# Side-chain replacements in a nanobody modelled against a ParE-like toxin

The target was a type II bacterial toxin-antitoxin system ParE-like toxin domain-containing protein from the Patescibacteria group.

Target sequence: MSEPENASYQIVTIPVSRQALKKLPLRIRKHLISAMEILKTDPYQTEELQPPWSGFRSLHSKYQNTQYRIVYEVDKTNSRVIIRYAATRENFYRDLRHLHLKPLVKNETSG

Starting nanobody, numbered sequentially: DVQLVESGGGLVQPGGSLRLSCAASESFIRSNPMAWYRQGPGEQRELVAVISTEGVTLYADSVKGRFTISRDNAKNMVYLLMSNLRPEDTAVYYCNRSRNGPWGQGTQVTVSS

This is the structural model for those sequences.
Amino acid sequence: MSEPENASYQIVTIPVSRQALKKLPLRIRKHLISAMEILKTDPYQTEELQPPWSGFRSLHSKYQNTQYRIVYEVDKTNSRVIIRYAATRENFYRDLRHLHLKPLVKNETSG
Amino acid sequence: DVQLVESGGGLVQPGGSLRLSCAASESFIRSNPMAWYRQGPGEQRELVAVISTEGVTLYADSVKGRFTISRDNAKNMVYLLMSNLRPEDTAVYYCNRSRNGPWGQGTQVTVSS
């Protein structure tokens, strides 16, 4: 009776996304961190972003009538979800343009 | 080994309601998001709803507004309240913390006009 290998994904932040989360009020930050747990069950359940951000996905989460977006990519090889950024819906695409996101994960998403 | 016990399924008319229950060991449920999946005839298993340890939820678009996932951490239970059921909701429903298993037997929901 062998156990299945890596049944769930590990959630990982990077300096940019960690700083973005730290800029949010504590209650919102805790809510978004809790929302990220959802990605452990199935990180592909969300929609992929449109060009020029192909290969990135966003998780949508609402807190107290404000909509938030969490952008991430899936590192299937290492069973990791890499959180790239978080912002309000209104600021999301403006902020993404300024970040000049480049995929950290190669050769996976177009599969 | 982990035991997952889904229950509460049955035969219901369109527009009806059912509440599904998921029982598992504390070690399986504690500190983990929990989800309901379903598999219809000839289909792949798909995510229906997810709930984080702190109660943040996500729903598939096909069930949004009709289904409610909840959890009772003290009782190690996860629930799926299904309202306004449609024939396309017919499936075996499973709970789990991961899409990769292990899986319980599931509980059959049949919506028949």

All structures and binding effects described here were computed, and none were measured.

## 1. V56->S + G101->M

The starting nanobody was the first reference. Its V56, in CDR2, rested against target helix residues H31, S34 and A35, while G101 in CDR3 had no lasting contact. Put simply, the pair made predicted binding far weaker. No reliable complex emerged, possibly because serine offered the helix too little nonpolar surface.

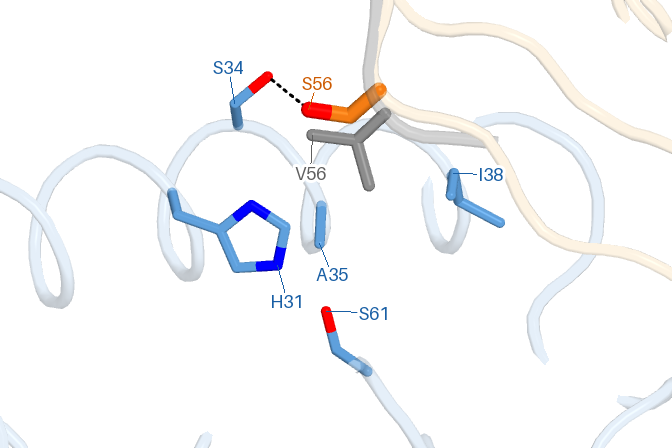
V56->S near target H31, S34 and A35, with the old side chain gray, the new one orange and target residues blue. The close-ups each come from a single predicted structure, whose polar contacts are dashed; the description keeps to bonds found in a majority of the models.

## 2. V56->Q + L58->T

Along with V56, this design changed binder L58, which lay against target I38 and Q45. The pair was flagged as probably far looser than the reference. The model could not place it with confidence. Both replacements made nonpolar contacts more polar, and either could have been responsible.

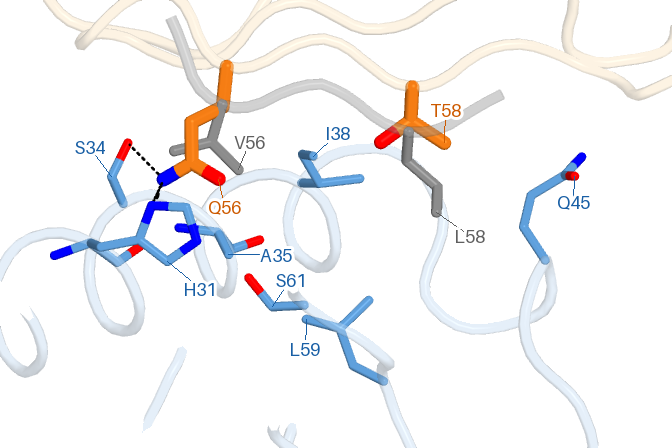
V56->Q + L58->T near target H31, S34, A35, I38 and Q45.

## 3. E54->L + R99->I

Binder E54 touched target S34, and R99 in CDR3 formed a salt bridge with target D42. With these replacements, the modelled binder appeared to bind more tightly, and it became the reference.

L54 added a hydrogen bond from its backbone to S34, although binder V56 lost touch with that residue. I99 lay against D42 and made a backbone-to-backbone hydrogen bond with target T41. These bonds, or the removal of an acid near target E37, may have outweighed the lost salt bridge.

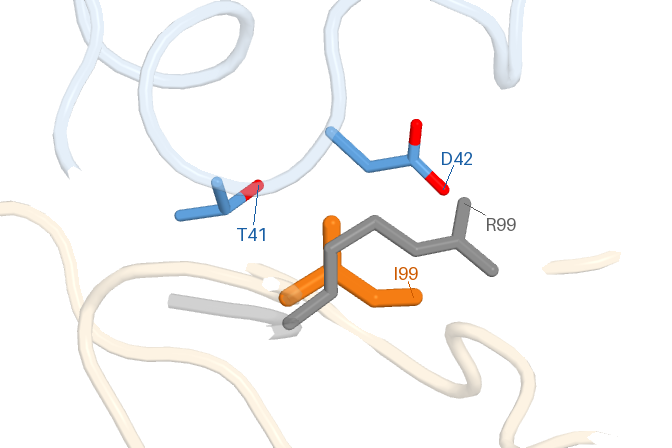
R99->I beside target T41 and D42.

## 4. T53->S + I99->V

Binder T53 nestled against target E37 and hydrogen-bonded to it through both backbone and side chain, while I99 engaged target T41 and D42. The predicted effect of trimming both was an impairment.

S53 kept the hydrogen bonds but lost the packing. V99 traded its partners for target S8, and binder P33 slipped off target K40. One or both missing methyl groups may have supported the fit.

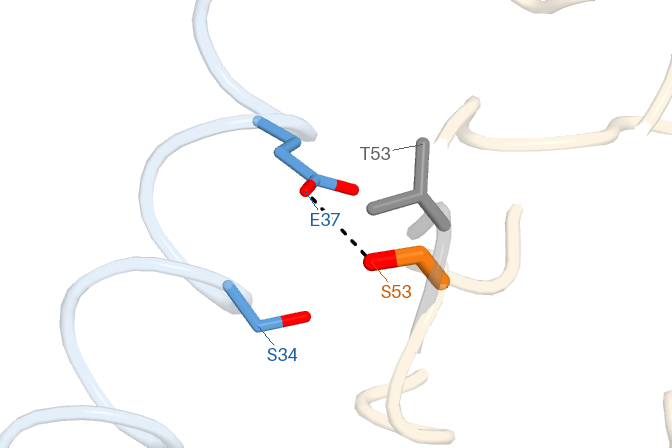
T53->S beside target S34 and E37.

## 5. S31->K + I99->R

Binder S31 in CDR1 had no stable partner, whereas I99 held target T41 and D42. Evaluated computationally, the pair hurt binding.

K31 found no partner either. R99 restored the salt bridge to D42 without the backbone bond to T41, and binder S98 lost a hydrogen bond to the backbone of target A7. The ion pair apparently did not offset these losses.

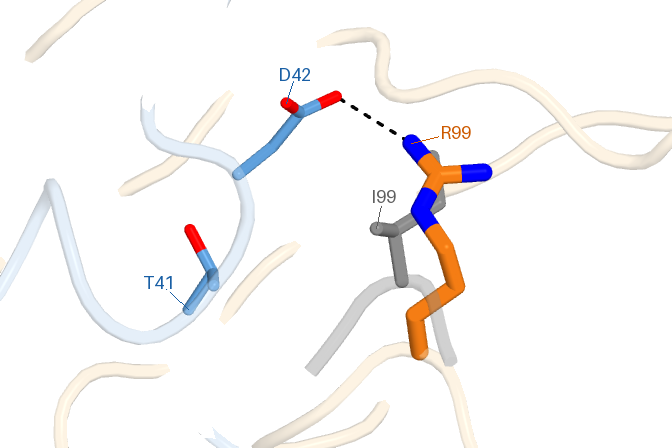
I99->R beside target T41 and D42.

## 6. S52->T + T53->H

Binder S52 hydrogen-bonded to target S34 and sat against S34 and E37, while T53 gripped E37. Compared with the reference, the pair was predicted to reduce affinity sharply. No dependable pose remained, perhaps because larger side chains crowded the helix and disturbed these bonds.

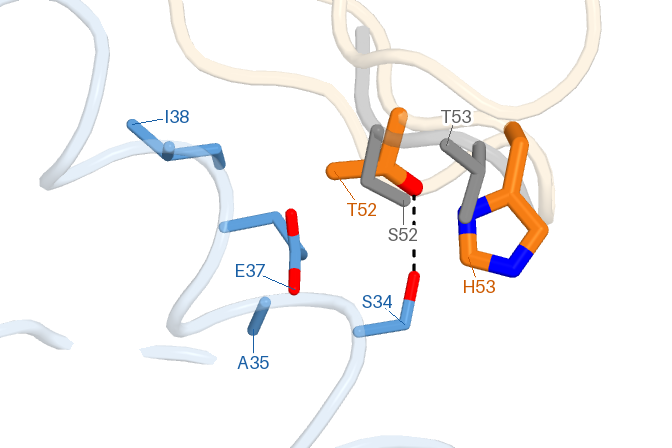
S52->T + T53->H near target S34, A35, E37 and I38.

## 7. L58->W

In the reference, binder L58 leaned on target I38. In short, tryptophan made the binder stick more tightly in the model, and it was carried forward.

W58 had the same partner, and binder S98 lost its bond to target A7, so the contacts did not explain the gain. The broad indole ring may have covered the nonpolar I38 more fully.

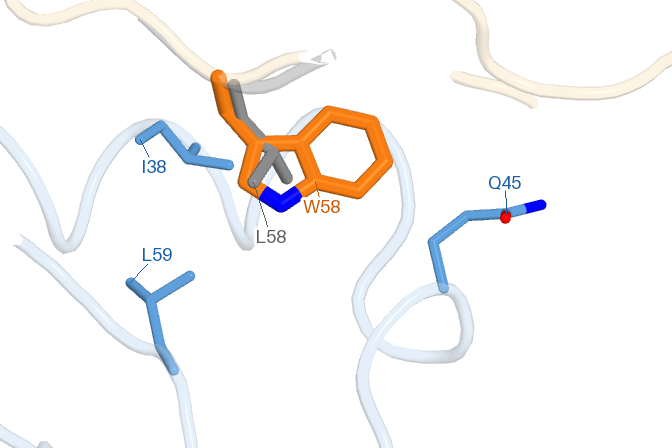
L58->W near target I38, Q45 and L59.

## 8. V50->Q + R97->T

Binder V50 in CDR2 packed against target I38 and T41, and R97 in CDR3 only grazed target K40 and T41. Binding was flagged as probably much looser than in the reference. The placement became uncertain. A longer, polar glutamine may have fitted poorly against I38, but losing the arginine could equally have mattered.

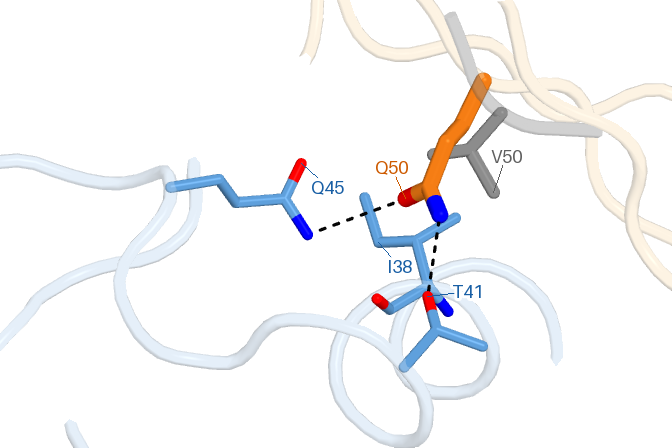
V50->Q near target I38, T41 and Q45.

## 9. A35->S + S52->H

Binder A35 in CDR1 touched target T41, and S52 bonded to target S34. With both replaced, the binder appeared in the model to bind far less tightly. It had no convincing pose. Histidine plausibly overfilled the serine's space, though the new hydroxyl at position 35 was not tested separately.

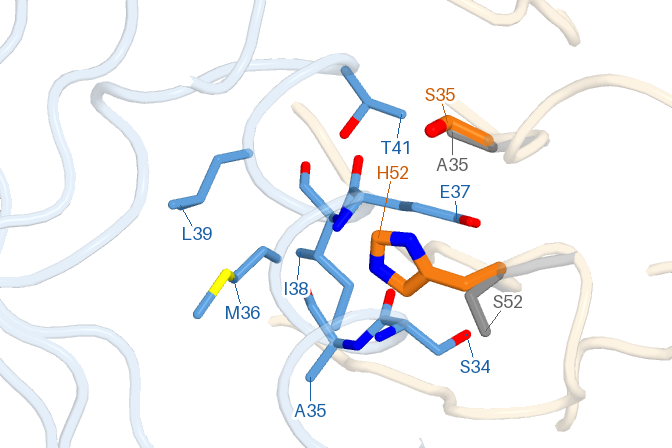
A35->S + S52->H, laid onto the reference pose, near target S34, E37, I38 and T41.

## 10. V50->G + G101->A

Binder V50 contacted target I38 and T41, while G101 had no consistent partner. The computed verdict was an improvement, and this design became the reference.

G50 merely brushed I38 and A101 stayed out of steady contact, but binder W58 now reached target strand residue L59. Removing the valine may have let the indole settle, although alanine might also have helped by stiffening CDR3.

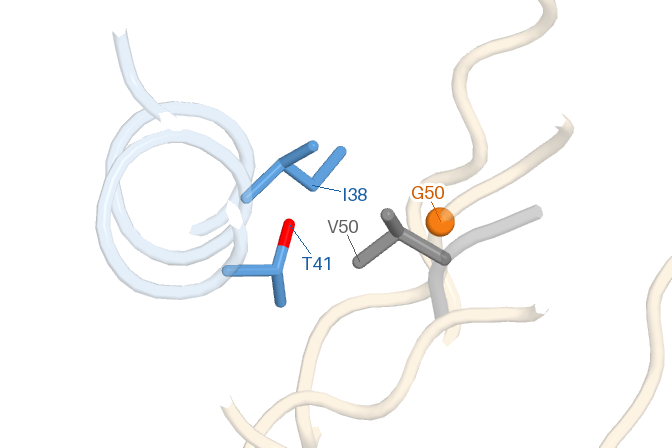
V50->G near target I38 and T41.

## 11. N100->T

Binder N100 in CDR3 skimmed target loop residues N6 and Y9. When evaluated, threonine neither helped nor hurt predicted binding, and the reference stood. T100 made only glancing contact with target A7, suggesting a peripheral position.

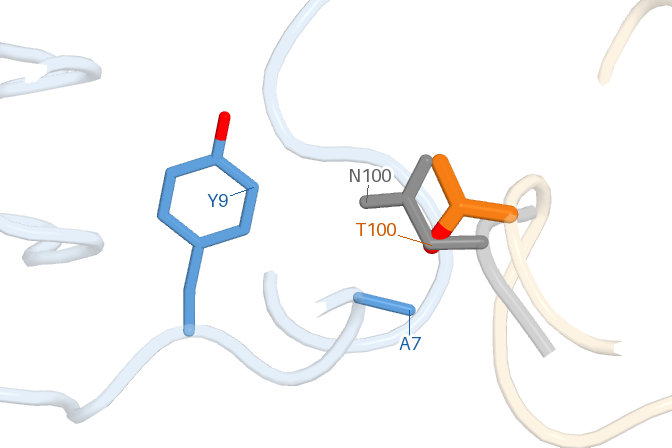
N100->T near target A7 and Y9.

## 12. L54->K + I99->R

Binder L54 rested on target S34, and I99 engaged target T41 and D42. Relative to the reference, the pair was predicted to preserve affinity, and it was not adopted.

K54 scarcely reached S34. R99 formed the salt bridge to D42 and, unlike in design 5, kept the backbone bond to T41. That bond may have mattered more than the choice between isoleucine and arginine.

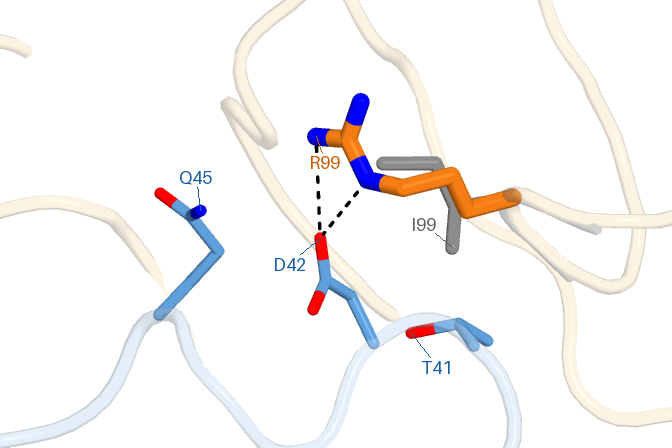
I99->R near target T41, D42 and Q45.

## 13. R97->L

Binder R97 made only faint contact with target S8, K40 and T41. Put simply, leucine made predicted binding far weaker.

The complex could no longer be modelled reliably, which such light contacts did not explain. The arginine may have shaped CDR3 or supplied a useful charge. Its loss alone could also have accounted for design 8.

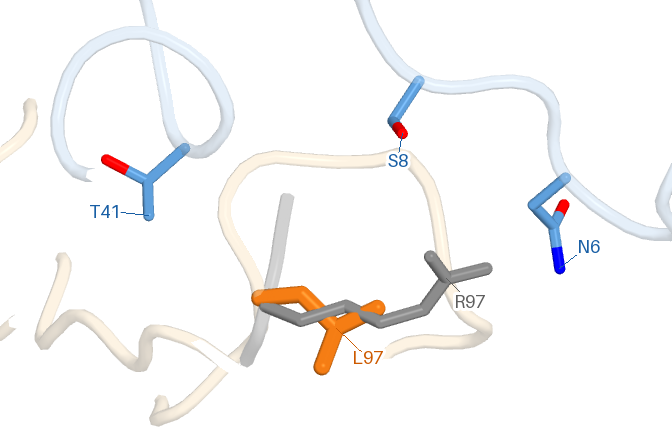
R97->L, laid onto the reference pose, near target N6, S8 and T41.

## 14. S52->E + R97->H

Binder S52 bonded to target S34 beside E37, while R97 lay at the fringe of target S8, K40 and T41. The pair was flagged as probably far looser than the reference. No trustworthy pose was found. Glutamate would have brought bulk and like charge toward E37, but removing R97 might have sufficed.

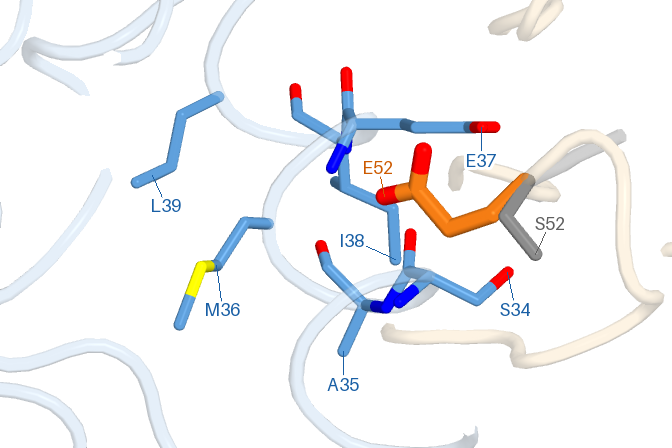
S52->E, laid onto the reference pose, near target S34, E37 and I38.

## 15. S52->D + S98->A

This design changed binder S52, the partner of target S34 and E37, together with S98, which lightly touched target K40 and T41. With both replacements, modelled binding appeared much weaker, and no clear pose survived. Aspartate may have been repelled by E37, though the lost hydroxyl at position 98 could have contributed.

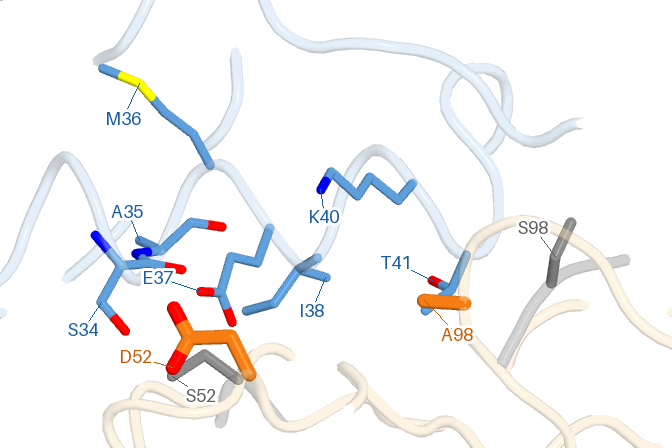
S52->D + S98->A, laid onto the reference pose, near target S34, E37, K40 and T41.

## 16. P33->T + M34->S

In CDR1, binder P33 lay against target E37 and K40, and M34 hardly reached target T41. The predicted result was a severe impairment.

T33 hydrogen-bonded to E37 and touched target I38 and T41, while the new serine had no steady partner. These contacts did not explain the loss. Proline's rigidity or methionine's usual packing in the nanobody core may have held the loop in shape.

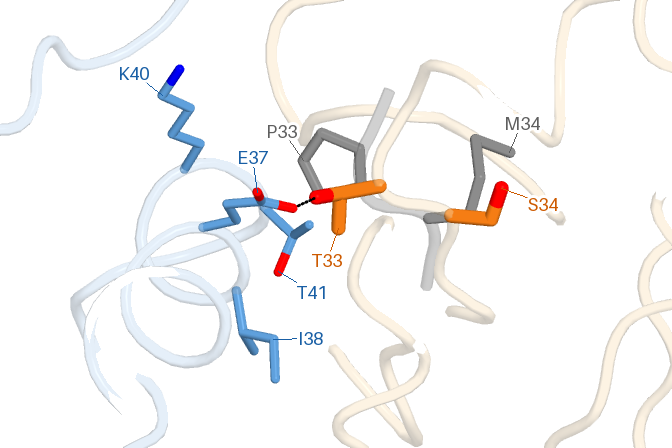
P33->T + M34->S near target E37, I38, K40 and T41.

## 17. W58->Y

Binder W58 spanned target I38, Q45 and L59. On evaluation, tyrosine hurt predicted binding and was not kept. Y58 touched the same residues, so the difference may have lain in its smaller ring burying less nonpolar surface.

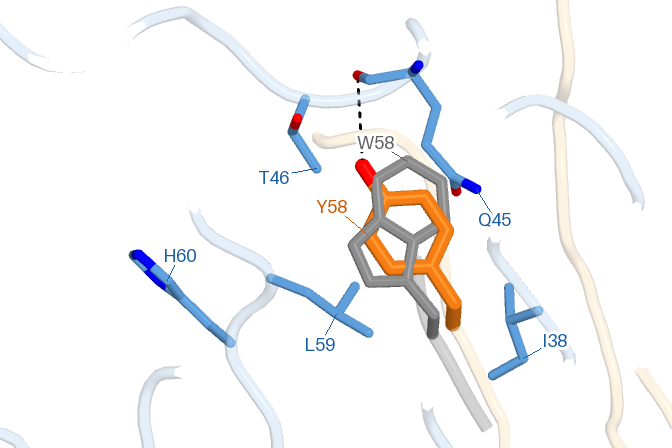
W58->Y near target I38, Q45 and L59.

## What the predictions favored

Design 10 was the best overall, carrying V50->G + E54->L + L58->W + R99->I + G101->A. It had a confidently modelled interface and far better predicted binding than the starting nanobody.

Final sequence: DVQLVESGGGLVQPGGSLRLSCAASESFIRSNPMAWYRQGPGEQRELVAGISTLGVTWYADSVKGRFTISRDNAKNMVYLLMSNLRPEDTAVYYCNRSINAPWGQGTQVTVSS

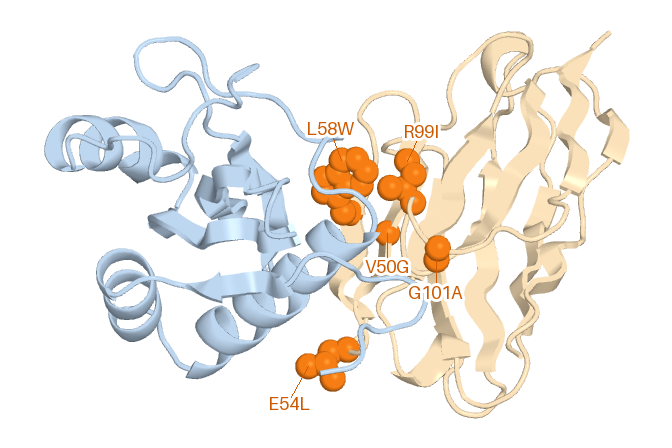
The whole final complex, with the target pale blue, the binder pale orange and side chains that differ from the start as orange spheres.

The predictions favored a close fit along the target helix from H31 to T41. Small hydroxyl side chains at binder S52 and T53 bonded to target S34 and E37, flanked by nonpolar L54 and V56. Binder P33 and A35 covered target E37, K40 and T41, while framework Y37 bonded to the T41 backbone and framework L47 met target D42 and Q45.

Over target I38 and L59, the models preferred tryptophan at binder position 58 to leucine or tyrosine, possibly aided by glycine at 50. Position 99 accommodated isoleucine or arginine, faring best when its backbone bonded to target T41. Binder R97 was worth keeping despite its slight contacts.

The clearest things to avoid were leucine at binder position 97 and a smaller ring at 58. Larger or acidic residues at 52, polar residues at 56 and changes at 33 and 34 also accompanied large predicted losses, although each was tested only as part of a pair.